Target, EIIBCA-Man from the Terrabacteria group (possibly a single domain of the protein): MNIVGITSCTCGIAHTYMAREKLLETGEKFGWSVKIETQGSGGVEFALTDEDINAADCVLIASDVAVSGTERFKGKPMVKVPVATAIKSPEHLLRKIEEKLGAMKK

Starting binder, a nanobody (VHH): QVQLQESGGGLVQAGGSLRLSCAASGNDISNYPTGWYRQAPGKERELVASIILGVIISYADSVKGRFTISRDNAKNTVYLQMNSLKPEDTAVYYCAAAQYWYPDYDALPESDVDYWGQGTQVTVSS

Co-folded model of the target and the binder:
Amino acid sequence: MNIVGITSCTCGIAHTYMAREKLLETGEKFGWSVKIETQGSGGVEFALTDEDINAADCVLIASDVAVSGTERFKGKPMVKVPVATAIKSPEHLLRKIEEKLGAMKK
Amino acid sequence: QVQLQESGGGLVQAGGSLRLSCAASGNDISNYPTGWYRQAPGKERELVASIILGVIISYADSVKGRFTISRDNAKNTVYLQMNSLKPEDTAVYYCAAAQYWYPDYDALPESDVDYWGQGTQVTVSS
Repeated sequence: MNIVGITSCTCGIAHTYMAREKLLETGEKFGWSVKIETQGSGGVEFALTDEDINAADCVLIASDVAVSGTERFKGKPMVKVPVATAIKSPEHLLRKIEEKLGAMKK
Repeated sequence: QVQLQESGGGLVQAGGSLRLSCAASGNDISNYPTGWYRQAPGKERELVASIILGVIISYADSVKGRFTISRDNAKNTVYLQMNSLKPEDTAVYYCAAAQYWYPDYDALPESDVDYWGQGTQVTVSS
């Protein structure tokens, strides 16, 4: 599966990066393409490209705050979870996403 | 950014049928959780039916077997077919949509709704 996402947290930049790393590690374990942009008080890092977004099956917003630039994701299914879900349960999260998107393809 | 417009409400005798339509504009809603809420006078607004990702459907127990939610993605439209109508079904019916779906539930909670229609009155006379 191809996933693009955003992580963002006001609790501190460490949670934002940790959520990104957990999602990337889990994606690699599953053999998926996962690309995660971070949005913090210092700005946007690891920005998603138009090519990344166009190829995506789903957009994952792992955030405790409003994120910017969601107009880029027009026409893509968007799933939202708290940052803590991506940190604590990344495999369950990605498997649940796969399960529900698999239902669409019928 | 998304606007929802309901149609198809009206007055109908008990046992009759109506089909509600909700036309969306401003964005393609084929990937948005969508559904129908209703509010009877003096009551809380309640979820009647929802559809997530075009295939995950939930109904309120009170309408199960009588109502059917469906979509026409080419027309960007959500429908509610209401059969065997009862006076208790009398309410204003609202189309609802959300930008996001959430992995751990199969319905559309009111707190997650981002876009509401203006509502259409359904009145079922005995």

The site spans a target strand (M78 to K80), the loop before it and a neighbouring helix bearing K96, I97, K100, L101 and M104. The binder's CDR3 lies along the strand and reaches the helix, CDR2 meets the helix's far end, and CDR1 touches the loop. Numbering runs sequentially along each chain and follows no antibody scheme.

All structures and binding effects here are computed, and none is measured. Each trial makes replacements in the parent, the best design up to that point.

## Trial 1: CDR2

V55→Y replaces a small binder side chain resting against target A103 and M104. The variant is predicted to bind better and becomes the parent. Tyrosine keeps both contacts and adds a hydrogen bond to the backbone of target K100. The gain probably comes from a ring that covers the helix surface while holding a hydroxyl within reach of the main chain.

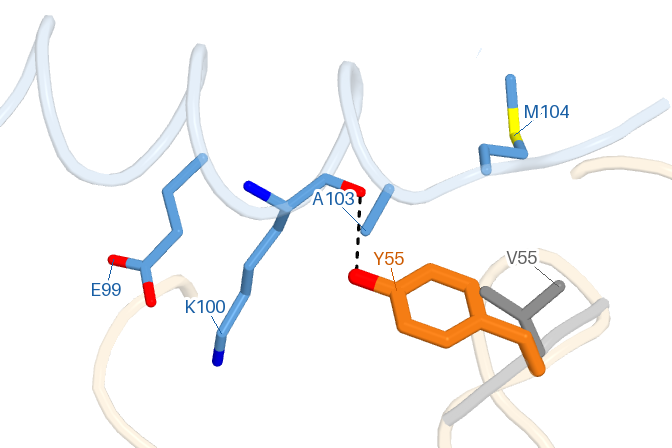
V55→Y, with the old side chain in gray, the new one in orange and target E99, K100, A103 and M104 in blue. The close-ups each come from a single predicted structure, whose polar contacts are dashed; a bond that most other predictions lack is treated as absent in the text.

## Trial 2: CDR1

In N27→D + N31→S, the binder's N27 starts against target K74, while N31 touches target K76 and P77 and hydrogen-bonds to the G75 backbone. Predicted binding is far worse. The variant cannot be placed reliably on the target, so its contacts offer no explanation, and neither replacement can be singled out.

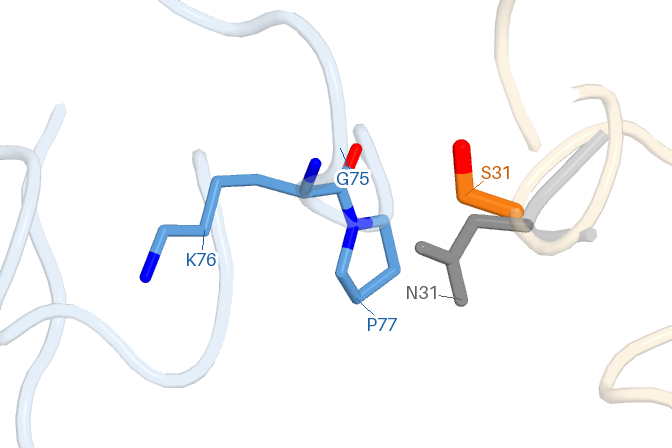
N31→S beside target G75, K76 and P77, with the variant laid onto the parent's pose.

## Trial 3: CDR2 and CDR3

Y55→F + Y102→D removes the hydroxyl bonded to the target K100 backbone and replaces a ring lying against target K80. This pair is predicted to bind far worse. F55 still meets target A103 and M104 but cannot form the hydrogen bond, and D102 finds no lasting partner, despite a charge that might suit lysine. Either loss could contribute.

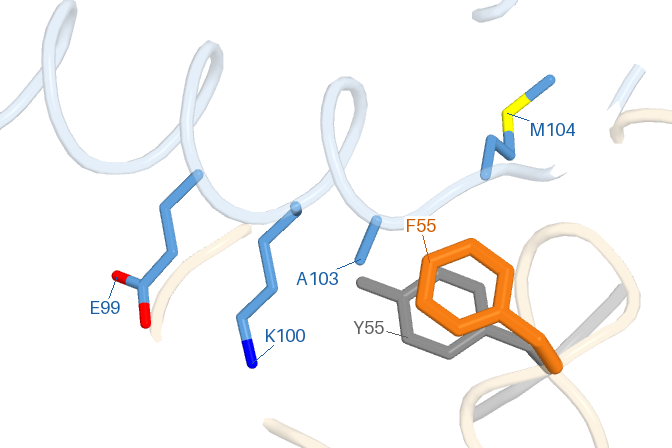
Y55→F with target E99, K100, A103 and M104.

## Trial 4: CDR2

Y55→N + I56→L changes adjacent binder residues that both contact target K100, the first through its hydrogen bond. The prediction is for far worse binding. N55 only grazes target M104, and L56 only grazes K100. The binder's P103 also loses a backbone hydrogen bond to K100, suggesting that a looser CDR2 unsettles CDR3.

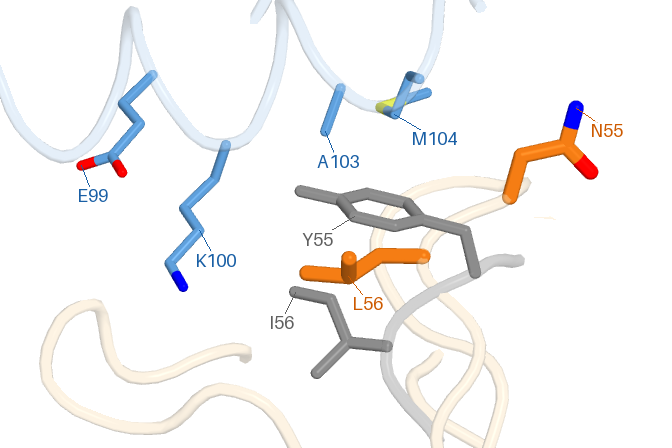
Y55→N + I56→L with target E99, K100, A103 and M104.

## Trial 5: CDR2 and CDR3

Y55→Q + D104→E replaces the tyrosine on the target helix and lengthens an acid that just brushes target H92 and K100. The result is predicted to bind worse. Q55 retains contact with target A103 and M104 without the backbone bond, and E104 makes no consistent contact. A flexible amide may be a poor substitute for a hydroxyl on a rigid ring, though the two effects are not separated.

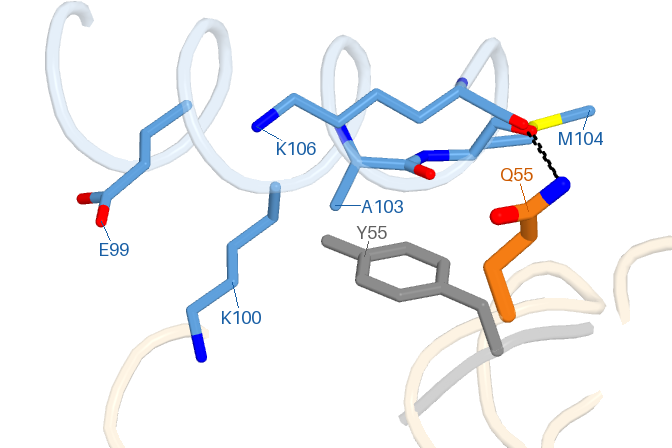
Y55→Q with target E99, K100, A103, M104 and K106.

## Trial 6: CDR2 and CDR3

Y55→F + D106→T alters two partners of target K100: Y55 bonds to its backbone, and D106 forms a salt bridge with its side chain. Modelled binding is far worse, and no dependable pose emerges. Phenylalanine has no hydroxyl and threonine no charge, so losing both holds on the lysine is a plausible cause.

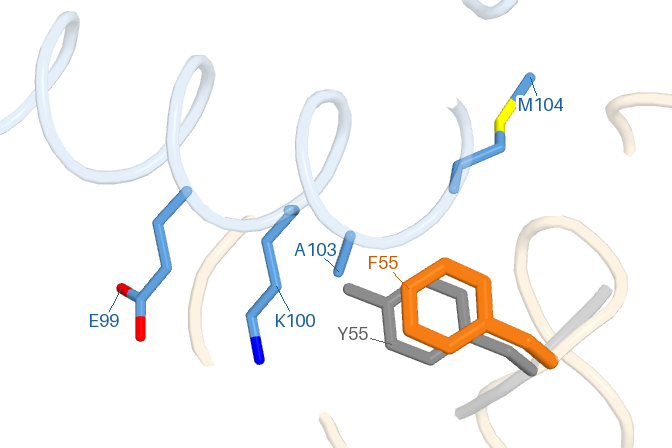
Y55→F with target E99, K100, A103 and M104.

## Trial 7: CDR3

Y100→D + W101→F changes the centre of the interface. The binder's Y100 lies against target I61, M78 and K80. W101 pairs backbone to backbone with target M78 and K80, and its ring contacts V79, I97, K100 and L101.

The variant is predicted to bind far worse, and its position on the target is uncertain. Putting a charge beside nonpolar side chains while shrinking the adjacent ring may undermine this patch, but each replacement's share is unknown.

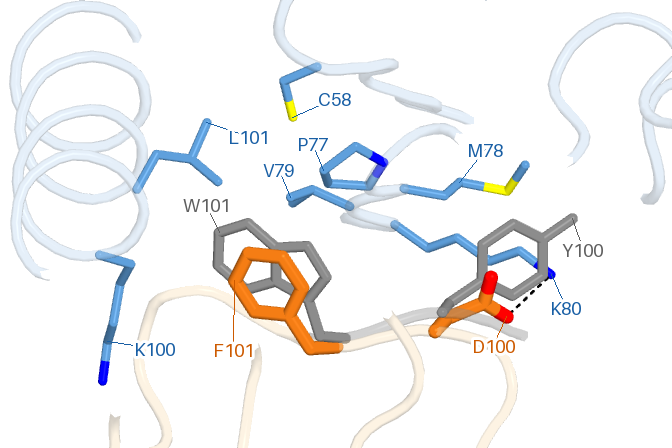
Y100→D + W101→F with target P77, M78, V79, K80, K100 and L101.

## Trial 8: CDR2 and CDR3

Y55→V + Y100→F restores the original valine on the helix and removes the hydroxyl from the ring touching target I61, M78 and K80. Binding is predicted to be worse. V55 touches only target A103, while F100 keeps M78 and K80 but loses I61. Undoing the gain of trial 1 could be enough to explain this.

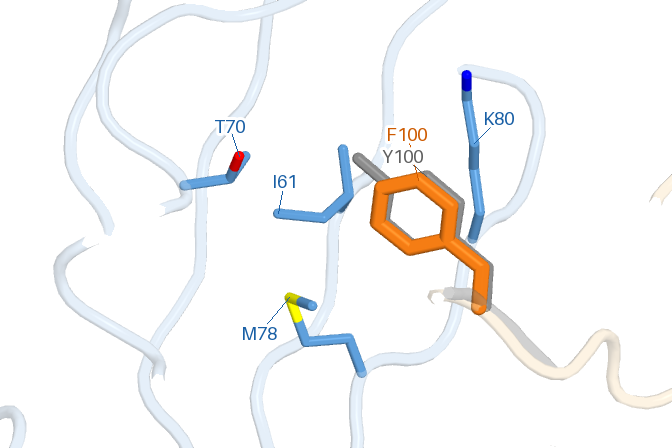
Y100→F with target I61, T70, M78 and K80.

## Trial 9: CDR3

Y102→Q + Y105→D replaces one binder tyrosine lying against target K80 and another that only skims target K100. This design is predicted to bind better, and both replacements carry forward.

Q102 hydrogen-bonds to the target K80 backbone, while D105 remains peripheral. The binder's W101 gives up its own bond to K80 but gains side-chain contact with target P77 and M78. Glutamine's reach and hydrogen-bond donor may suit the strand in a way that the aspartate of trial 3 cannot. D105 might also help by adding negative charge near the target's lysines.

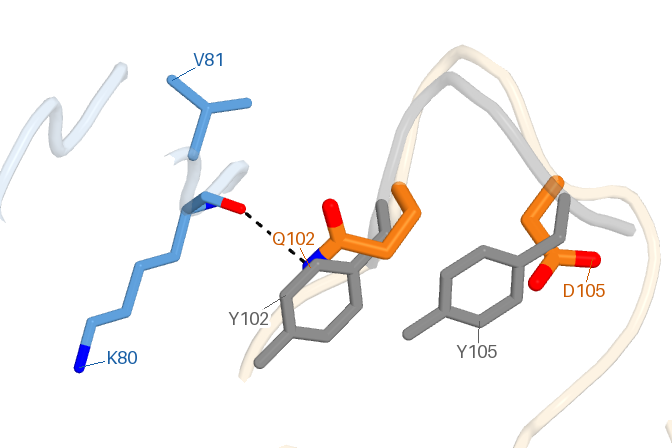
Y102→Q + Y105→D with target K80 and V81.

## Trial 10: CDR3

A98→G + W101→L changes an alanine with no regular target contact and the tryptophan spanning target P77 to V79, I97, K100 and L101. Predicted binding is about the same, so the parent stays.

G98 remains out of contact. L101 in the binder keeps target P77, V79 and the backbone bond with M78, but no longer reaches the helix, and Q102 loses its bond to target K80. These losses leave the neutral result unexplained, although it suggests that tryptophan is not essential.

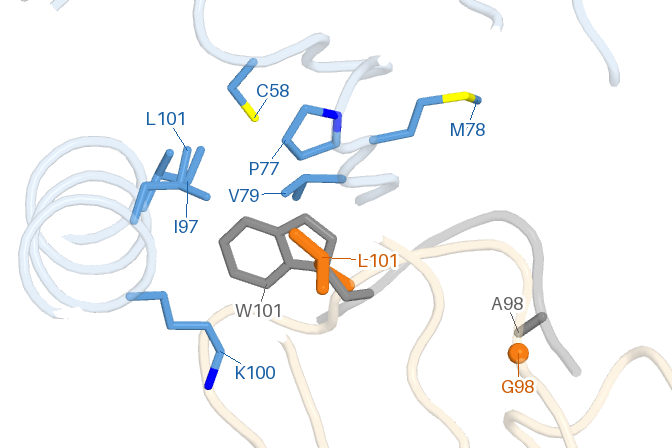
A98→G + W101→L with target P77, M78, V79, I97, K100 and L101.

## Trial 11: CDR3

W101→Y + D104→E replaces the same tryptophan along with an aspartate now hydrogen-bonded to target H92. The pair is predicted to bind worse. Y101 keeps the target M78 backbone bond but loses target P77, I97 and L101. E104 still bonds to H92 and also touches target K96.

Leucine in trial 10 also gives up helix contacts, so that loss alone is an unconvincing cause. Tyrosine's polar tip or the longer acid could be responsible.

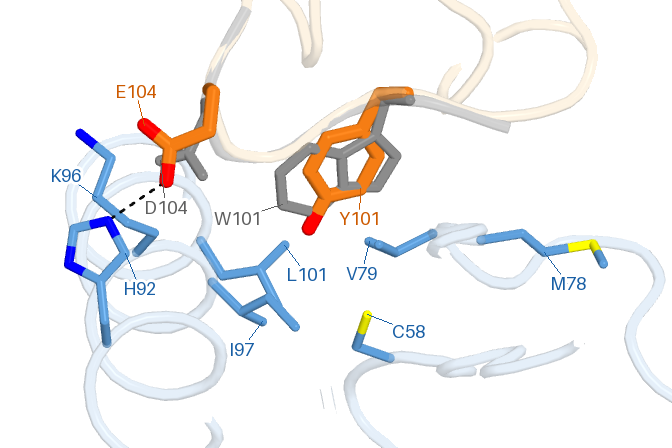
W101→Y + D104→E with target M78, V79, H92, K96, I97 and L101.

## Trial 12: CDR1 and CDR3

In N31→V + Y100→F, the outgoing asparagine bonds to the target G75 backbone and touches K76 and P77, and the tyrosine lies against target M78 and K80. Predicted binding is essentially unchanged, and the parent is kept. V31 and F100 preserve the packing, though the G75 bond is gone. That bond and the Y100 hydroxyl both appear dispensable in this parent.

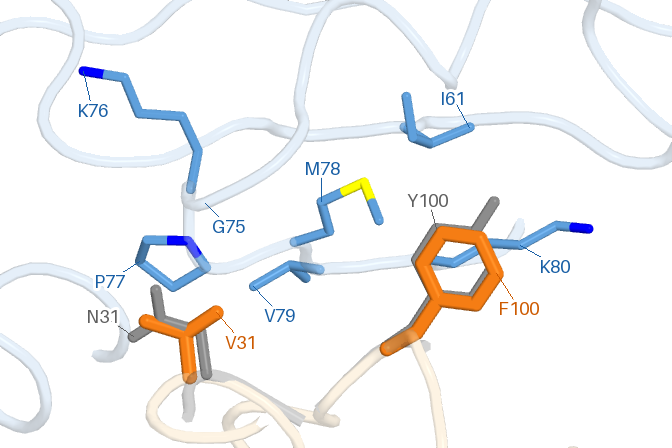
N31→V + Y100→F with target G75, K76, P77, M78 and K80.

## Trial 13: CDR1 and CDR3

G26→H + S111→E changes two binder residues that have no persistent contact with the target. The variant is predicted to bind better and takes over as the parent.

Neither new side chain settles on the target, but the pose shifts. The binder's N31 moves from target G75 and P77 to M78, Y100 gains target V81 and P82, and L53 leaves target M104. Altered loop shape or overall charge may be involved, but the contacts do not show how either replacement helps.

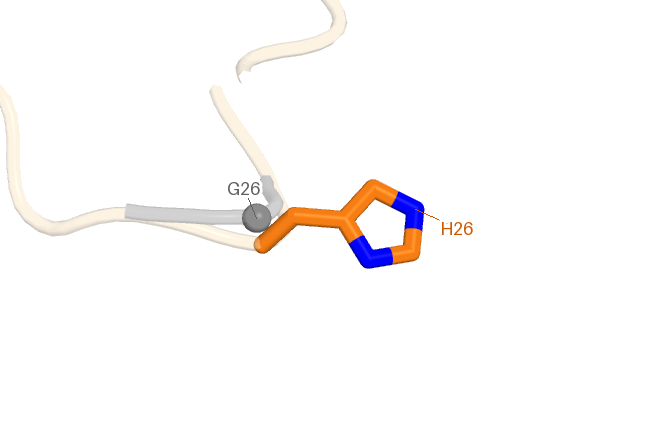
G26→H, with the old binder laid onto the new pose and no target residue close enough to draw.

## Trial 14: CDR2

Y55→M replaces the ring that now lies against target K100 and M104 and still bonds to the K100 backbone. On its own, this replacement is predicted to bind far worse. M55 touches target P77 and M104 but not K100, and the binder's D104 loses a salt bridge to target K96. Hydrophobic bulk alone seems insufficient to hold the binder in place on the helix.

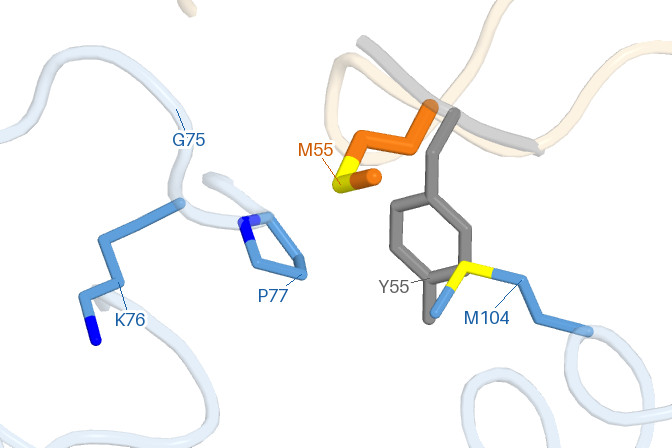
Y55→M with target G75, K76, P77 and M104, the old binder laid onto the new pose.

## Trial 15: CDR2

Y55→N puts a short amide in place of the same contacts with target K100 and M104. Far worse binding is predicted. N55 touches only M104, and the salt bridge between binder D104 and target K96 again disappears. Asparagine can donate a hydrogen bond but is probably too short to make this one.

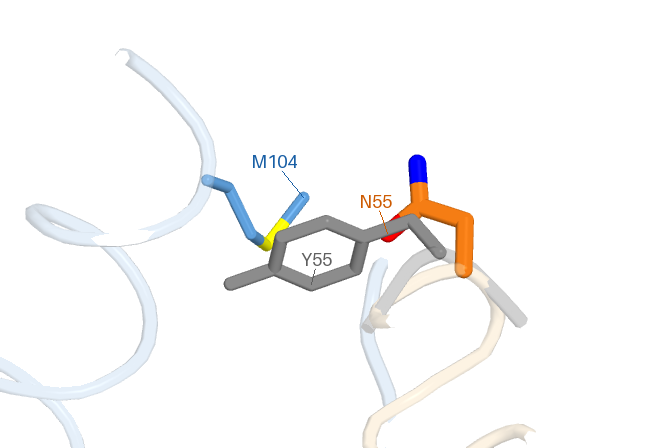
Y55→N with target M104, the old binder laid onto the new pose.

## Trial 16: CDR2 and CDR3

L53→G + P103→V removes a leucine resting on target K100 and L101 and replaces a proline against target K96. The design is predicted to bind far worse. The pose moves, leaving G53 with only a faint touch on target M104 and V103 against target V79 and L93. The binder's Y55 loses its backbone bond and its contact with M104. Lost leucine packing, a less rigid CDR3 or both may dislodge it.

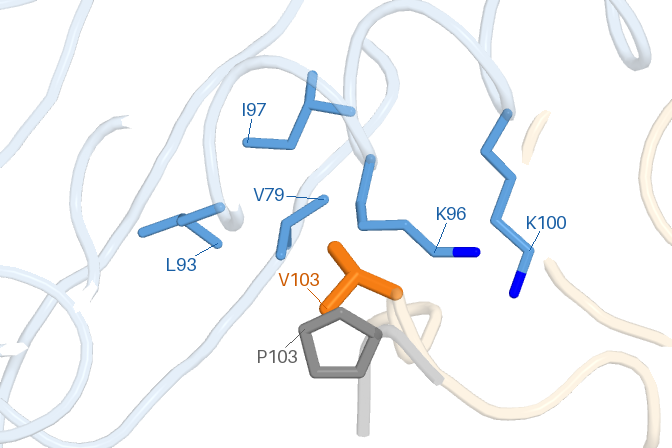
P103→V with target V79, L93, K96, I97 and K100.

## The final design

The best design is that of trial 13, carrying G26→H + V55→Y + Y102→Q + Y105→D + S111→E. It is predicted to bind far better than the starting nanobody, and its interface is modelled with confidence.

Final sequence: QVQLQESGGGLVQAGGSLRLSCAASHNDISNYPTGWYRQAPGKERELVASIILGYIISYADSVKGRFTISRDNAKNTVYLQMNSLKPEDTAVYYCAAAQYWQPDDDALPEEDVDYWGQGTQVTVSS

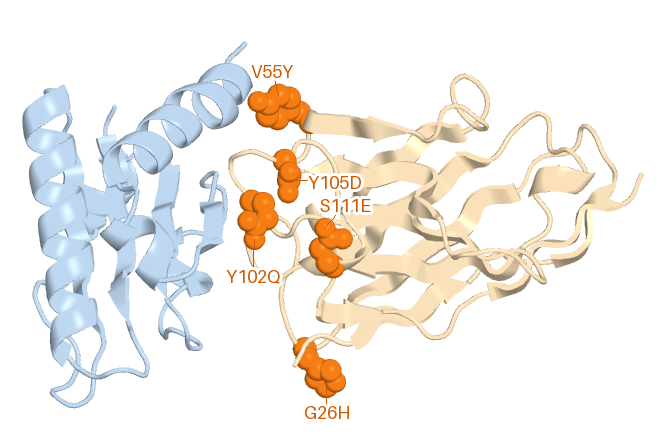
The final complex, with the target in pale blue, the binder in pale orange and side chains that differ from the start as orange spheres.

## What this target wants

On the target helix, the predictions most clearly favor tyrosine at binder position 55, with its ring against M104 and a hydrogen bond to the K100 backbone. Binder L53 adds nonpolar contact, P103 rests on target K96, and aspartates at 104 and 106 pair with target K96 and K100. Support for these four is less direct, since none is changed alone.

Along the target strand, the predictions favor an aromatic residue at binder position 100 and a hydrophobic one at 101 whose backbone pairs with the strand. In the final design, Y100 also bonds to the target S63 backbone, Q99 to target K80 and N31 to the target M78 backbone. Q102 with D105 and H26 with E111 are favored as pairs, although none is a main contact in the final pose.

The clearest thing to avoid is replacing Y55, whether with a nonpolar side chain or an amide. The predictions also disfavor the combinations that put aspartate at binder position 100 or 102, lengthen D104, remove the charge of D106, or give up L53 and P103.